# Fitting a nanobody to the helices of a DUF3572 protein

An arginine stands out on this target, a positive charge beside a patch of leucines, valine and alanines. The target is a DUF3572 domain-containing protein from Pacificimonas, and the binder is a 117-residue nanobody. All structures and binding effects here are computed, not measured, and may be mistaken.

Target sequence: MLQSGSQDAQIVALRALTYILTEEKRAARFLSLTGYGVDDLRQAADSPQVQQAVFAFLAGYEPDLLGCAEELDMTPEELAAYAQPDRAEI

Starting nanobody: QVQLQESGGGLVQAGGSLRLSCAASGSISSLLLYGWYRQAPGKQRELVAVIIEGHGGYADSVKGRFTISRDNAKNTVYLQMDSLRPEDTAVYYCNAISVGRGPSNYWGQGTQVTVSS

Numbering runs sequentially along each chain, not by an antibody scheme. Mutations are always in the binder, and each mutant is built on the running best and compared with it.

## Leu33→Gln

The Leu33→Gln mutant is predicted to lose affinity. In CDR1, leucine packs against the target's Leu17 and Thr18. Glutamine keeps Thr18 and hydrogen-bonds to it, but lets go of Leu17. The new bond apparently does not repay the cost of putting an amide in a greasy spot.

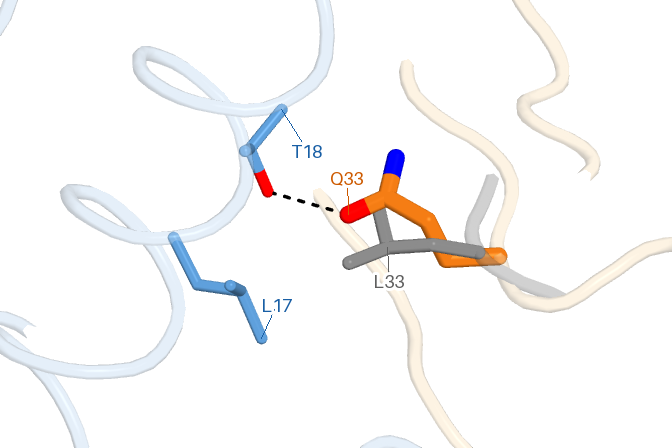
Leu33→Gln by target Leu17 and Thr18, with the old side chain gray, the new one orange and target residues blue. These views use one predicted model apiece and draw its polar contacts as dashes; the description keeps to bonds found in a majority of the models.

## Leu33→Asp and Pro103→Arg

With Leu33→Asp and Pro103→Arg in place, binding would probably be severely compromised. The complex cannot be modelled reliably. Both mutations bring charge to largely nonpolar contacts, Leu33's with target Leu17 and Thr18, and CDR3 Pro103's with target Ala27 and Leu31. Either could be responsible.

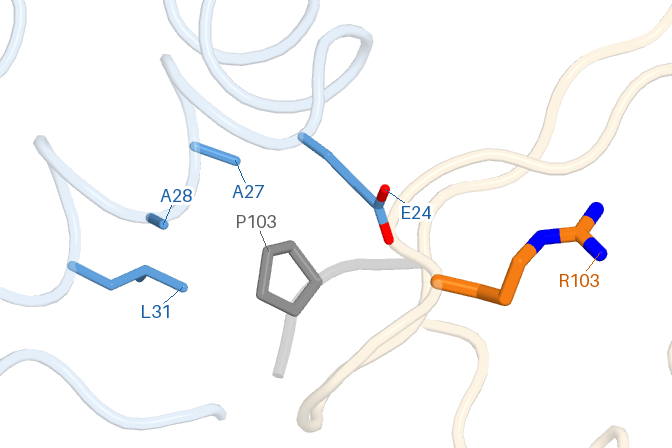
Pro103→Arg, overlaid on the earlier pose, near target Ala27 and Leu31.

## Leu33→His, Glu53→Gln and Asn105→Tyr

Leu33→His, Glu53→Gln and Asn105→Tyr make the nanobody a much worse predicted binder. No dependable pose emerges. Besides changing Leu33, the set removes the charge behind CDR2 Glu53's salt bridge to target Arg42, and replaces CDR3 Asn105, which hydrogen-bonds to the backbone of target Thr22. Their effects cannot be separated.

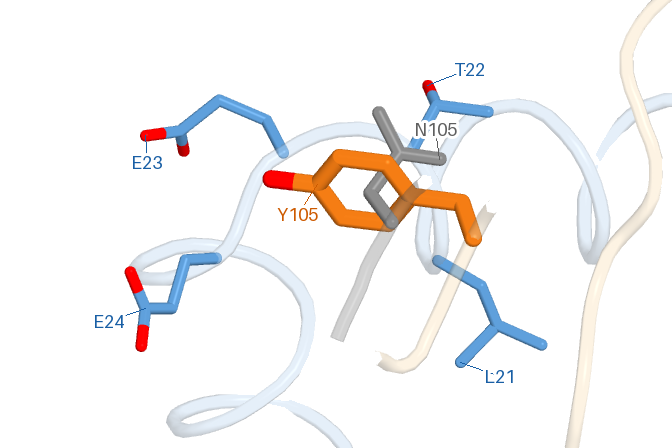
Asn105→Tyr beside target Leu21, Thr22, Glu23 and Glu24.

## Glu53→Leu

The computed effect of Glu53→Leu on binding is a large reduction. Glutamate both packs against target Arg42 and pairs with its charge. Leucine could offer only the packing, and the mutant finds no convincing position on the target. This suggests that the salt bridge helps anchor the nanobody.

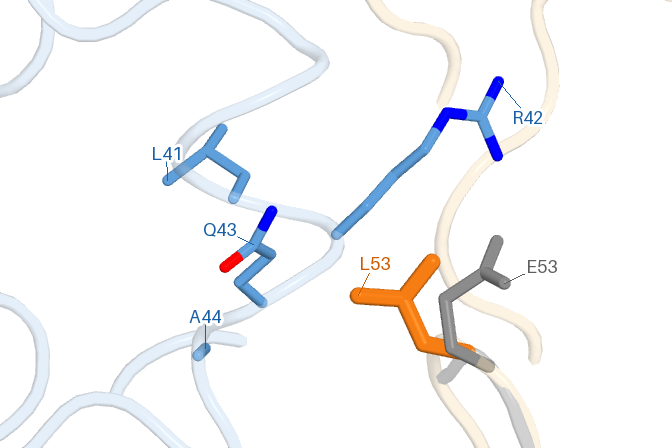
Glu53→Leu, overlaid on the earlier pose, near target Leu41 and Arg42.

## Leu31→Asp, Leu33→Gln and Ile97→His

With Leu31→Asp, Leu33→Gln and Ile97→His, the nanobody is expected to grip far worse. Its placement becomes uncertain. The binder's Leu31 only grazes target Arg42, while Ile97 in CDR3 rests on target Leu21 and Thr22. Leu33→Gln alone costs less, so the other two mutations probably add to the damage.

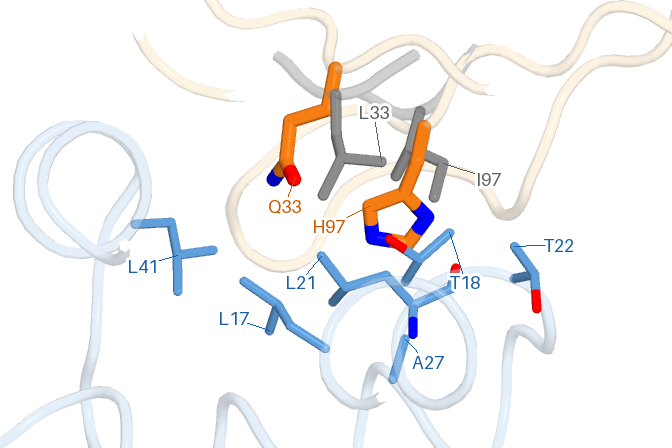
Ile97→His and Leu33→Gln, overlaid on the earlier pose, near target Leu17, Thr18, Leu21 and Thr22.

## Tyr58→Phe

The Tyr58→Phe mutant should roughly keep the predicted affinity of the running best. Either ring at this CDR2 position just brushes target Ile11 and Arg15, so the hydroxyl seems dispensable. The binder's Leu33 also slips off target Leu17, at no evident cost. The mutation is not carried forward.

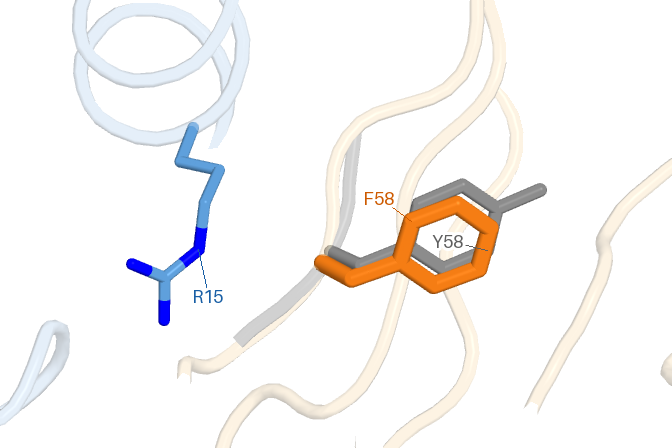
Tyr58→Phe near target Arg15.

## Leu32→Arg, Leu33→Met and Val50→Gln

If Leu32→Arg, Leu33→Met and Val50→Gln were made, predicted binding would suffer badly. The model gives no trustworthy pose. Leu32 in CDR1 normally lies against target Leu41 and Arg42, where another arginine might be repelled. Val50 in CDR2 covers target Leu14 and Thr18, a plausibly poor home for glutamine. Methionine is the mildest change chemically, but none is tested alone.

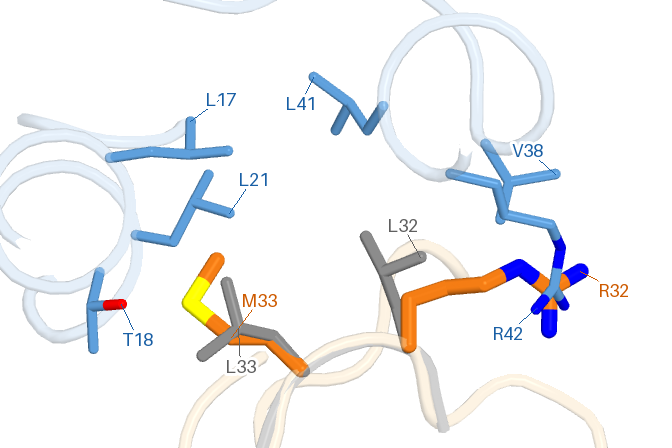
Leu32→Arg and Leu33→Met, overlaid on the earlier pose, near target Leu17, Thr18, Leu41 and Arg42.

## Ile52→Thr

Ile52→Thr makes modelled binding much weaker. Isoleucine in CDR2 packs on target Leu14, whereas the mutant has no well-defined pose. Threonine keeps the branched shape but is smaller and carries a hydroxyl, so Leu14 seems to need a larger, fully nonpolar partner.

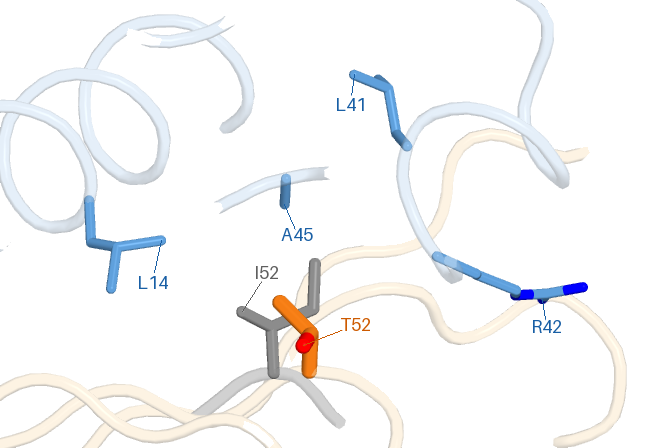
Ile52→Thr among target Leu14, Leu41, Arg42 and Ala45.

## Gly57→Pro

Judged against the running best, the predicted effect of Gly57→Pro is a reduction in binding. This CDR2 glycine lightly touches target Ile11, while proline makes no lasting contact. The binder's Glu53 also stops packing on target Arg42, hinting that proline's constrained backbone disturbs the loop.

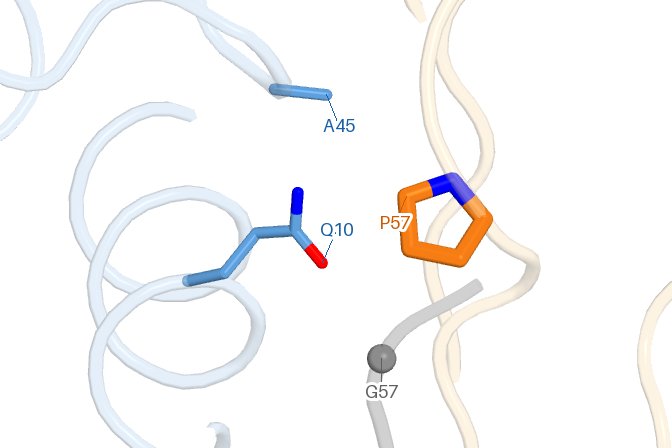
Gly57→Pro, with the old binder overlaid on the new pose, near target Gln10 and Ala45.

## Asn105→Phe

With Asn105→Phe, the nanobody's computed grip is far worse. Asparagine packs on target Thr22 and hydrogen-bonds to its backbone. A phenyl ring cannot form that bond and needs more room. Either problem could explain why the mutant cannot be placed with confidence.

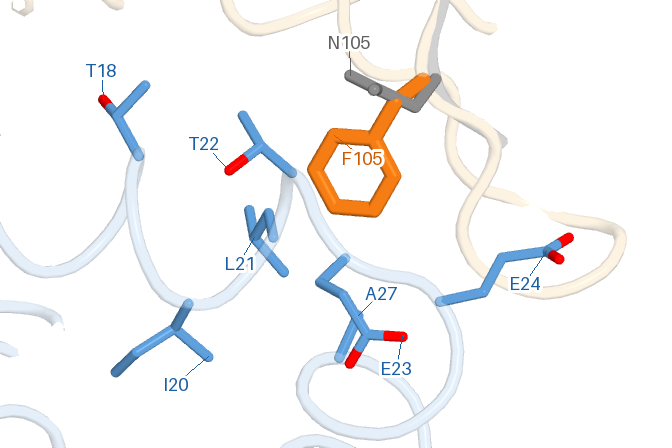
Asn105→Phe, overlaid on the earlier pose, near target Leu21, Thr22 and Glu23.

## Glu53→Pro and Tyr58→Ile

The mutant with Glu53→Pro and Tyr58→Ile is expected to lose much of its affinity. No reliable complex emerges. Proline removes the charge facing target Arg42 and restricts CDR2, while Tyr58 has only marginal contacts to lose. Given Glu53→Leu, position 53 is the likelier cause, though this pair cannot prove it.

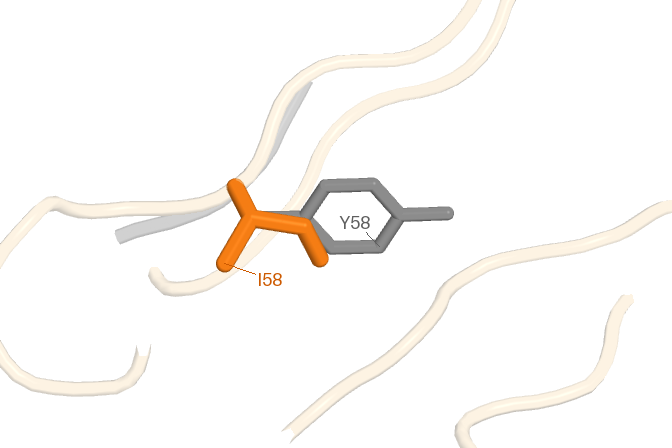
Tyr58→Ile, with no target residue close enough to be drawn.

## His55→Val

If His55→Val were made, binding would probably be almost untouched. Histidine in CDR2 sits against target Ala45, and valine keeps that contact while adding target Leu14. The extra packing brings no clear gain, and histidine stays.

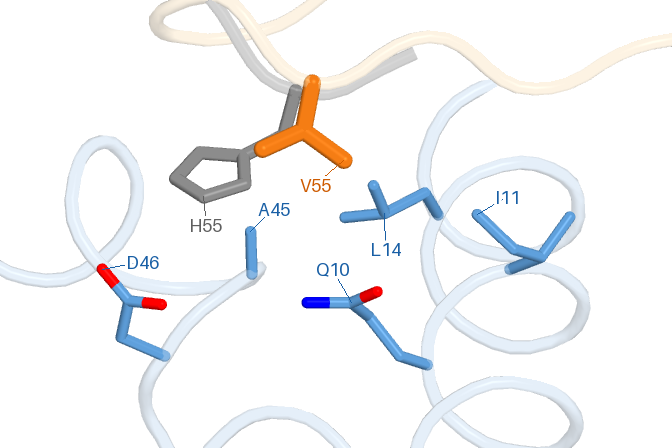
His55→Val near target Leu14, Ala45 and Asp46.

## Ile28→Val and Gly57→Ala

Ile28→Val and Gly57→Ala make the nanobody bind better in the prediction. Position 28 in CDR1 has no persistent target contact before or after. At position 57, glycine's faint touch on target Ile11 becomes alanine's packing against Ile11, Leu14 and Arg15. A methyl group may fill a gap without proline's constraints, although it is not tested alone. Both mutations enter the running best.

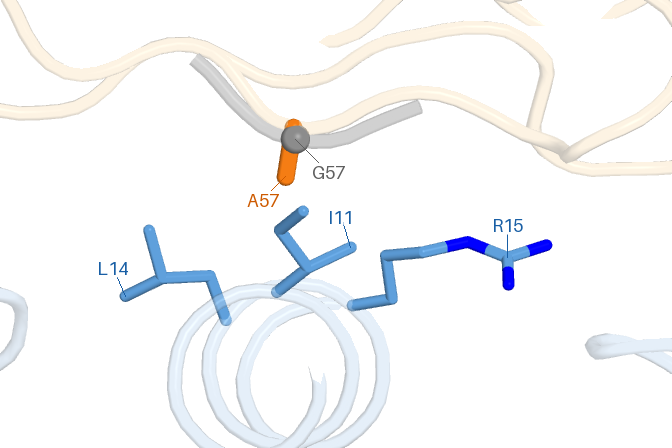
Gly57→Ala against target Ile11, Leu14 and Arg15.

## Glu53→Gln, Ile97→Gln and Asn105→Leu

The modelled effect of Glu53→Gln, Ile97→Gln and Asn105→Leu is a steep reduction in binding. The pose is no longer credible. Together they give up the salt bridge to target Arg42, put an amide by target Leu21, and remove the amide that bonds to target Thr22. Any of these might matter.

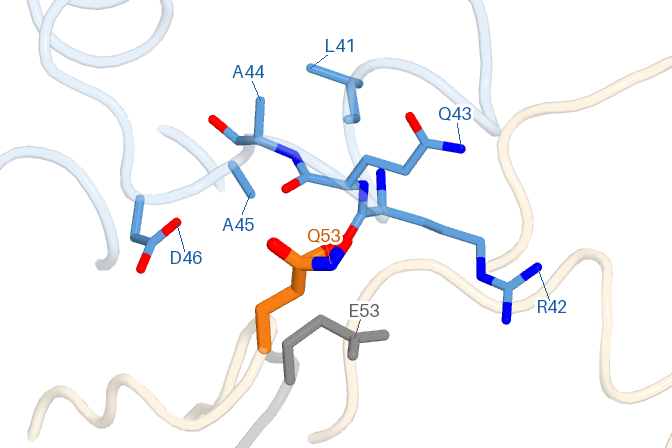
Glu53→Gln near target Leu41, Arg42 and Ala45.

## Pro103→Val

With Pro103→Val, the nanobody is predicted to grip better. In the running best, proline touches target Ala27, Ala28 and Leu31; valine instead packs on Leu21 and Ala27. Elsewhere, binder Val99 loses target Leu31, and binder Asn105 loses its bond to the Thr22 backbone. Reaching Leu21 or freeing the loop may help, but the contacts do not fully explain the gain. Valine is carried forward.

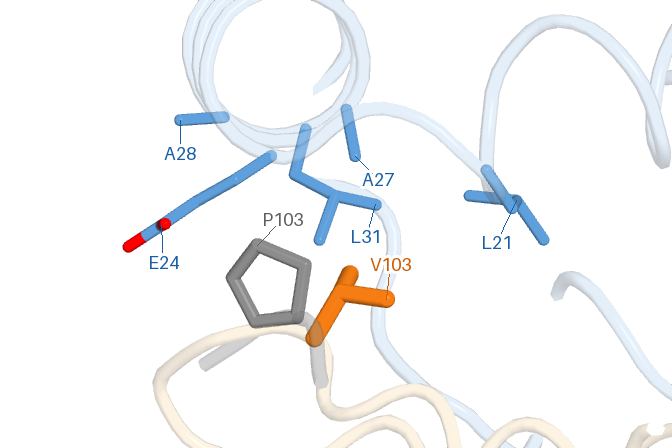
Pro103→Val among target Leu21, Ala27, Ala28 and Leu31.

## Ile52→Thr, Ile97→Thr and Val99→Asp

The Ile52→Thr, Ile97→Thr and Val99→Asp mutant is computed to lose affinity sharply. It has no reliable pose. Polar side chains replace three hydrophobic ones: Ile52 on target Leu14, Ile97 on target Leu21, and CDR3's Val99 on target Val38 and Leu41. Ile52→Thr is already very damaging alone in the starting design, so this says little about the other two.

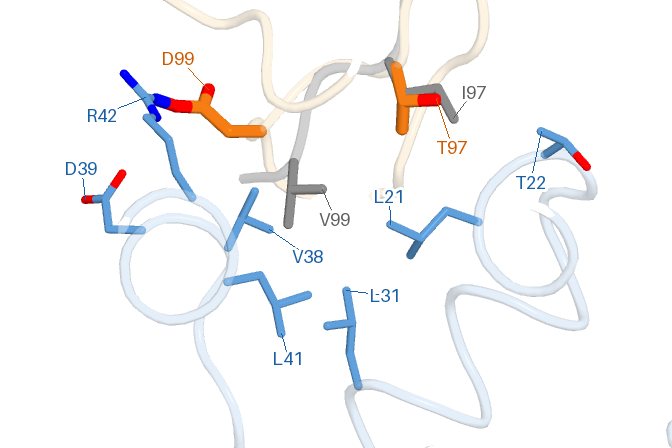
Val99→Asp and Ile97→Thr near target Leu21, Val38 and Leu41.

## Ile52→Leu, Gly56→Thr and Ser104→Thr

With Ile52→Leu, Gly56→Thr and Ser104→Thr added, binding would probably be improved. Leucine preserves the packing on target Leu14. Thr56 in CDR2 and Thr104 in CDR3 skim target Leu14 and Glu24 respectively, where their predecessors make no stable contact.

The binder's His55 gains a hydrogen bond to target Asp46, and its Val103 picks up target Leu31, while its Leu32 and Ala57 lose target Val38 and Ile11. The loops seem to resettle, and no single mutation can take the credit. All three are kept.

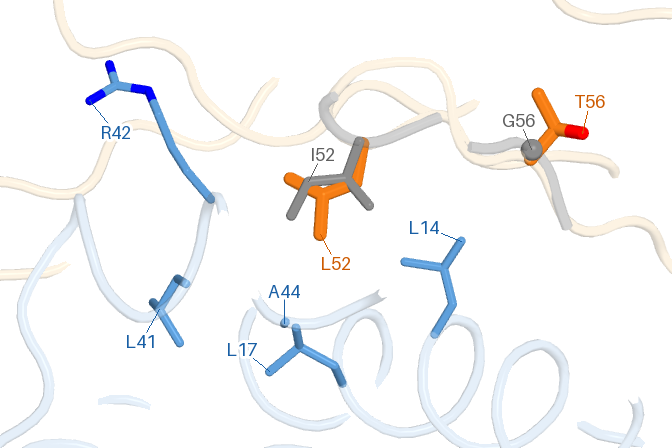
Ile52→Leu and Gly56→Thr near target Leu14, Leu17 and Leu41.

## The resulting design

The best design carries Ile28→Val, Ile52→Leu, Gly56→Thr, Gly57→Ala, Pro103→Val and Ser104→Thr. It is predicted to bind far better than the start, with a confidently modelled interface.

Final nanobody: QVQLQESGGGLVQAGGSLRLSCAASGSVSSLLLYGWYRQAPGKQRELVAVILEGHTAYADSVKGRFTISRDNAKNTVYLQMDSLRPEDTAVYYCNAISVGRGVTNYWGQGTQVTVSS

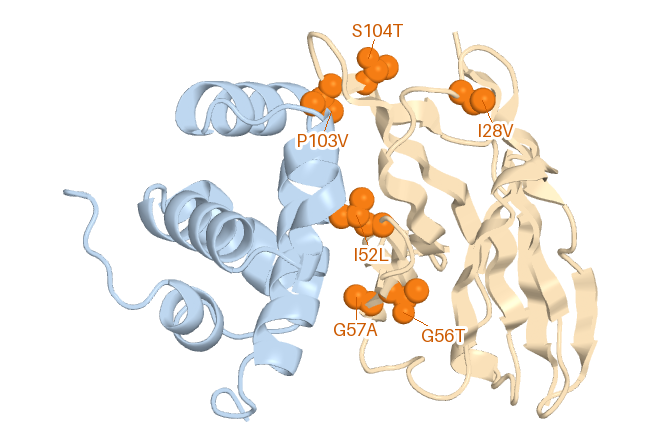
The final complex, with the target pale blue, the binder pale orange and mutated side chains as orange spheres.

## What this target wants

The predictions favor aliphatic side chains over the target's helices. Around target Leu14, that means leucine or isoleucine at binder position 52, supported by Val50 and a small Ala57. Binder Leu33 and framework Leu47 cover target Thr18, binder Ile97 and Val103 meet target Leu21, and binder Leu32 and Val99 flank target Leu41.

They also favor keeping a few polar partners: binder Glu53 for the salt bridge to target Arg42, and binder Asn105, which ends up packing on target Thr22 and bonding to the Leu21 backbone. Positions 55 and 58 look more forgiving, at least of valine and phenylalanine respectively.

The clearest things to avoid are an uncharged residue at binder position 53, threonine at 52, a bulky ring at 105, proline at 57 and glutamine at 33. Charged or polar residues at the other hydrophobic contacts also look risky, though that evidence comes only from combined mutations.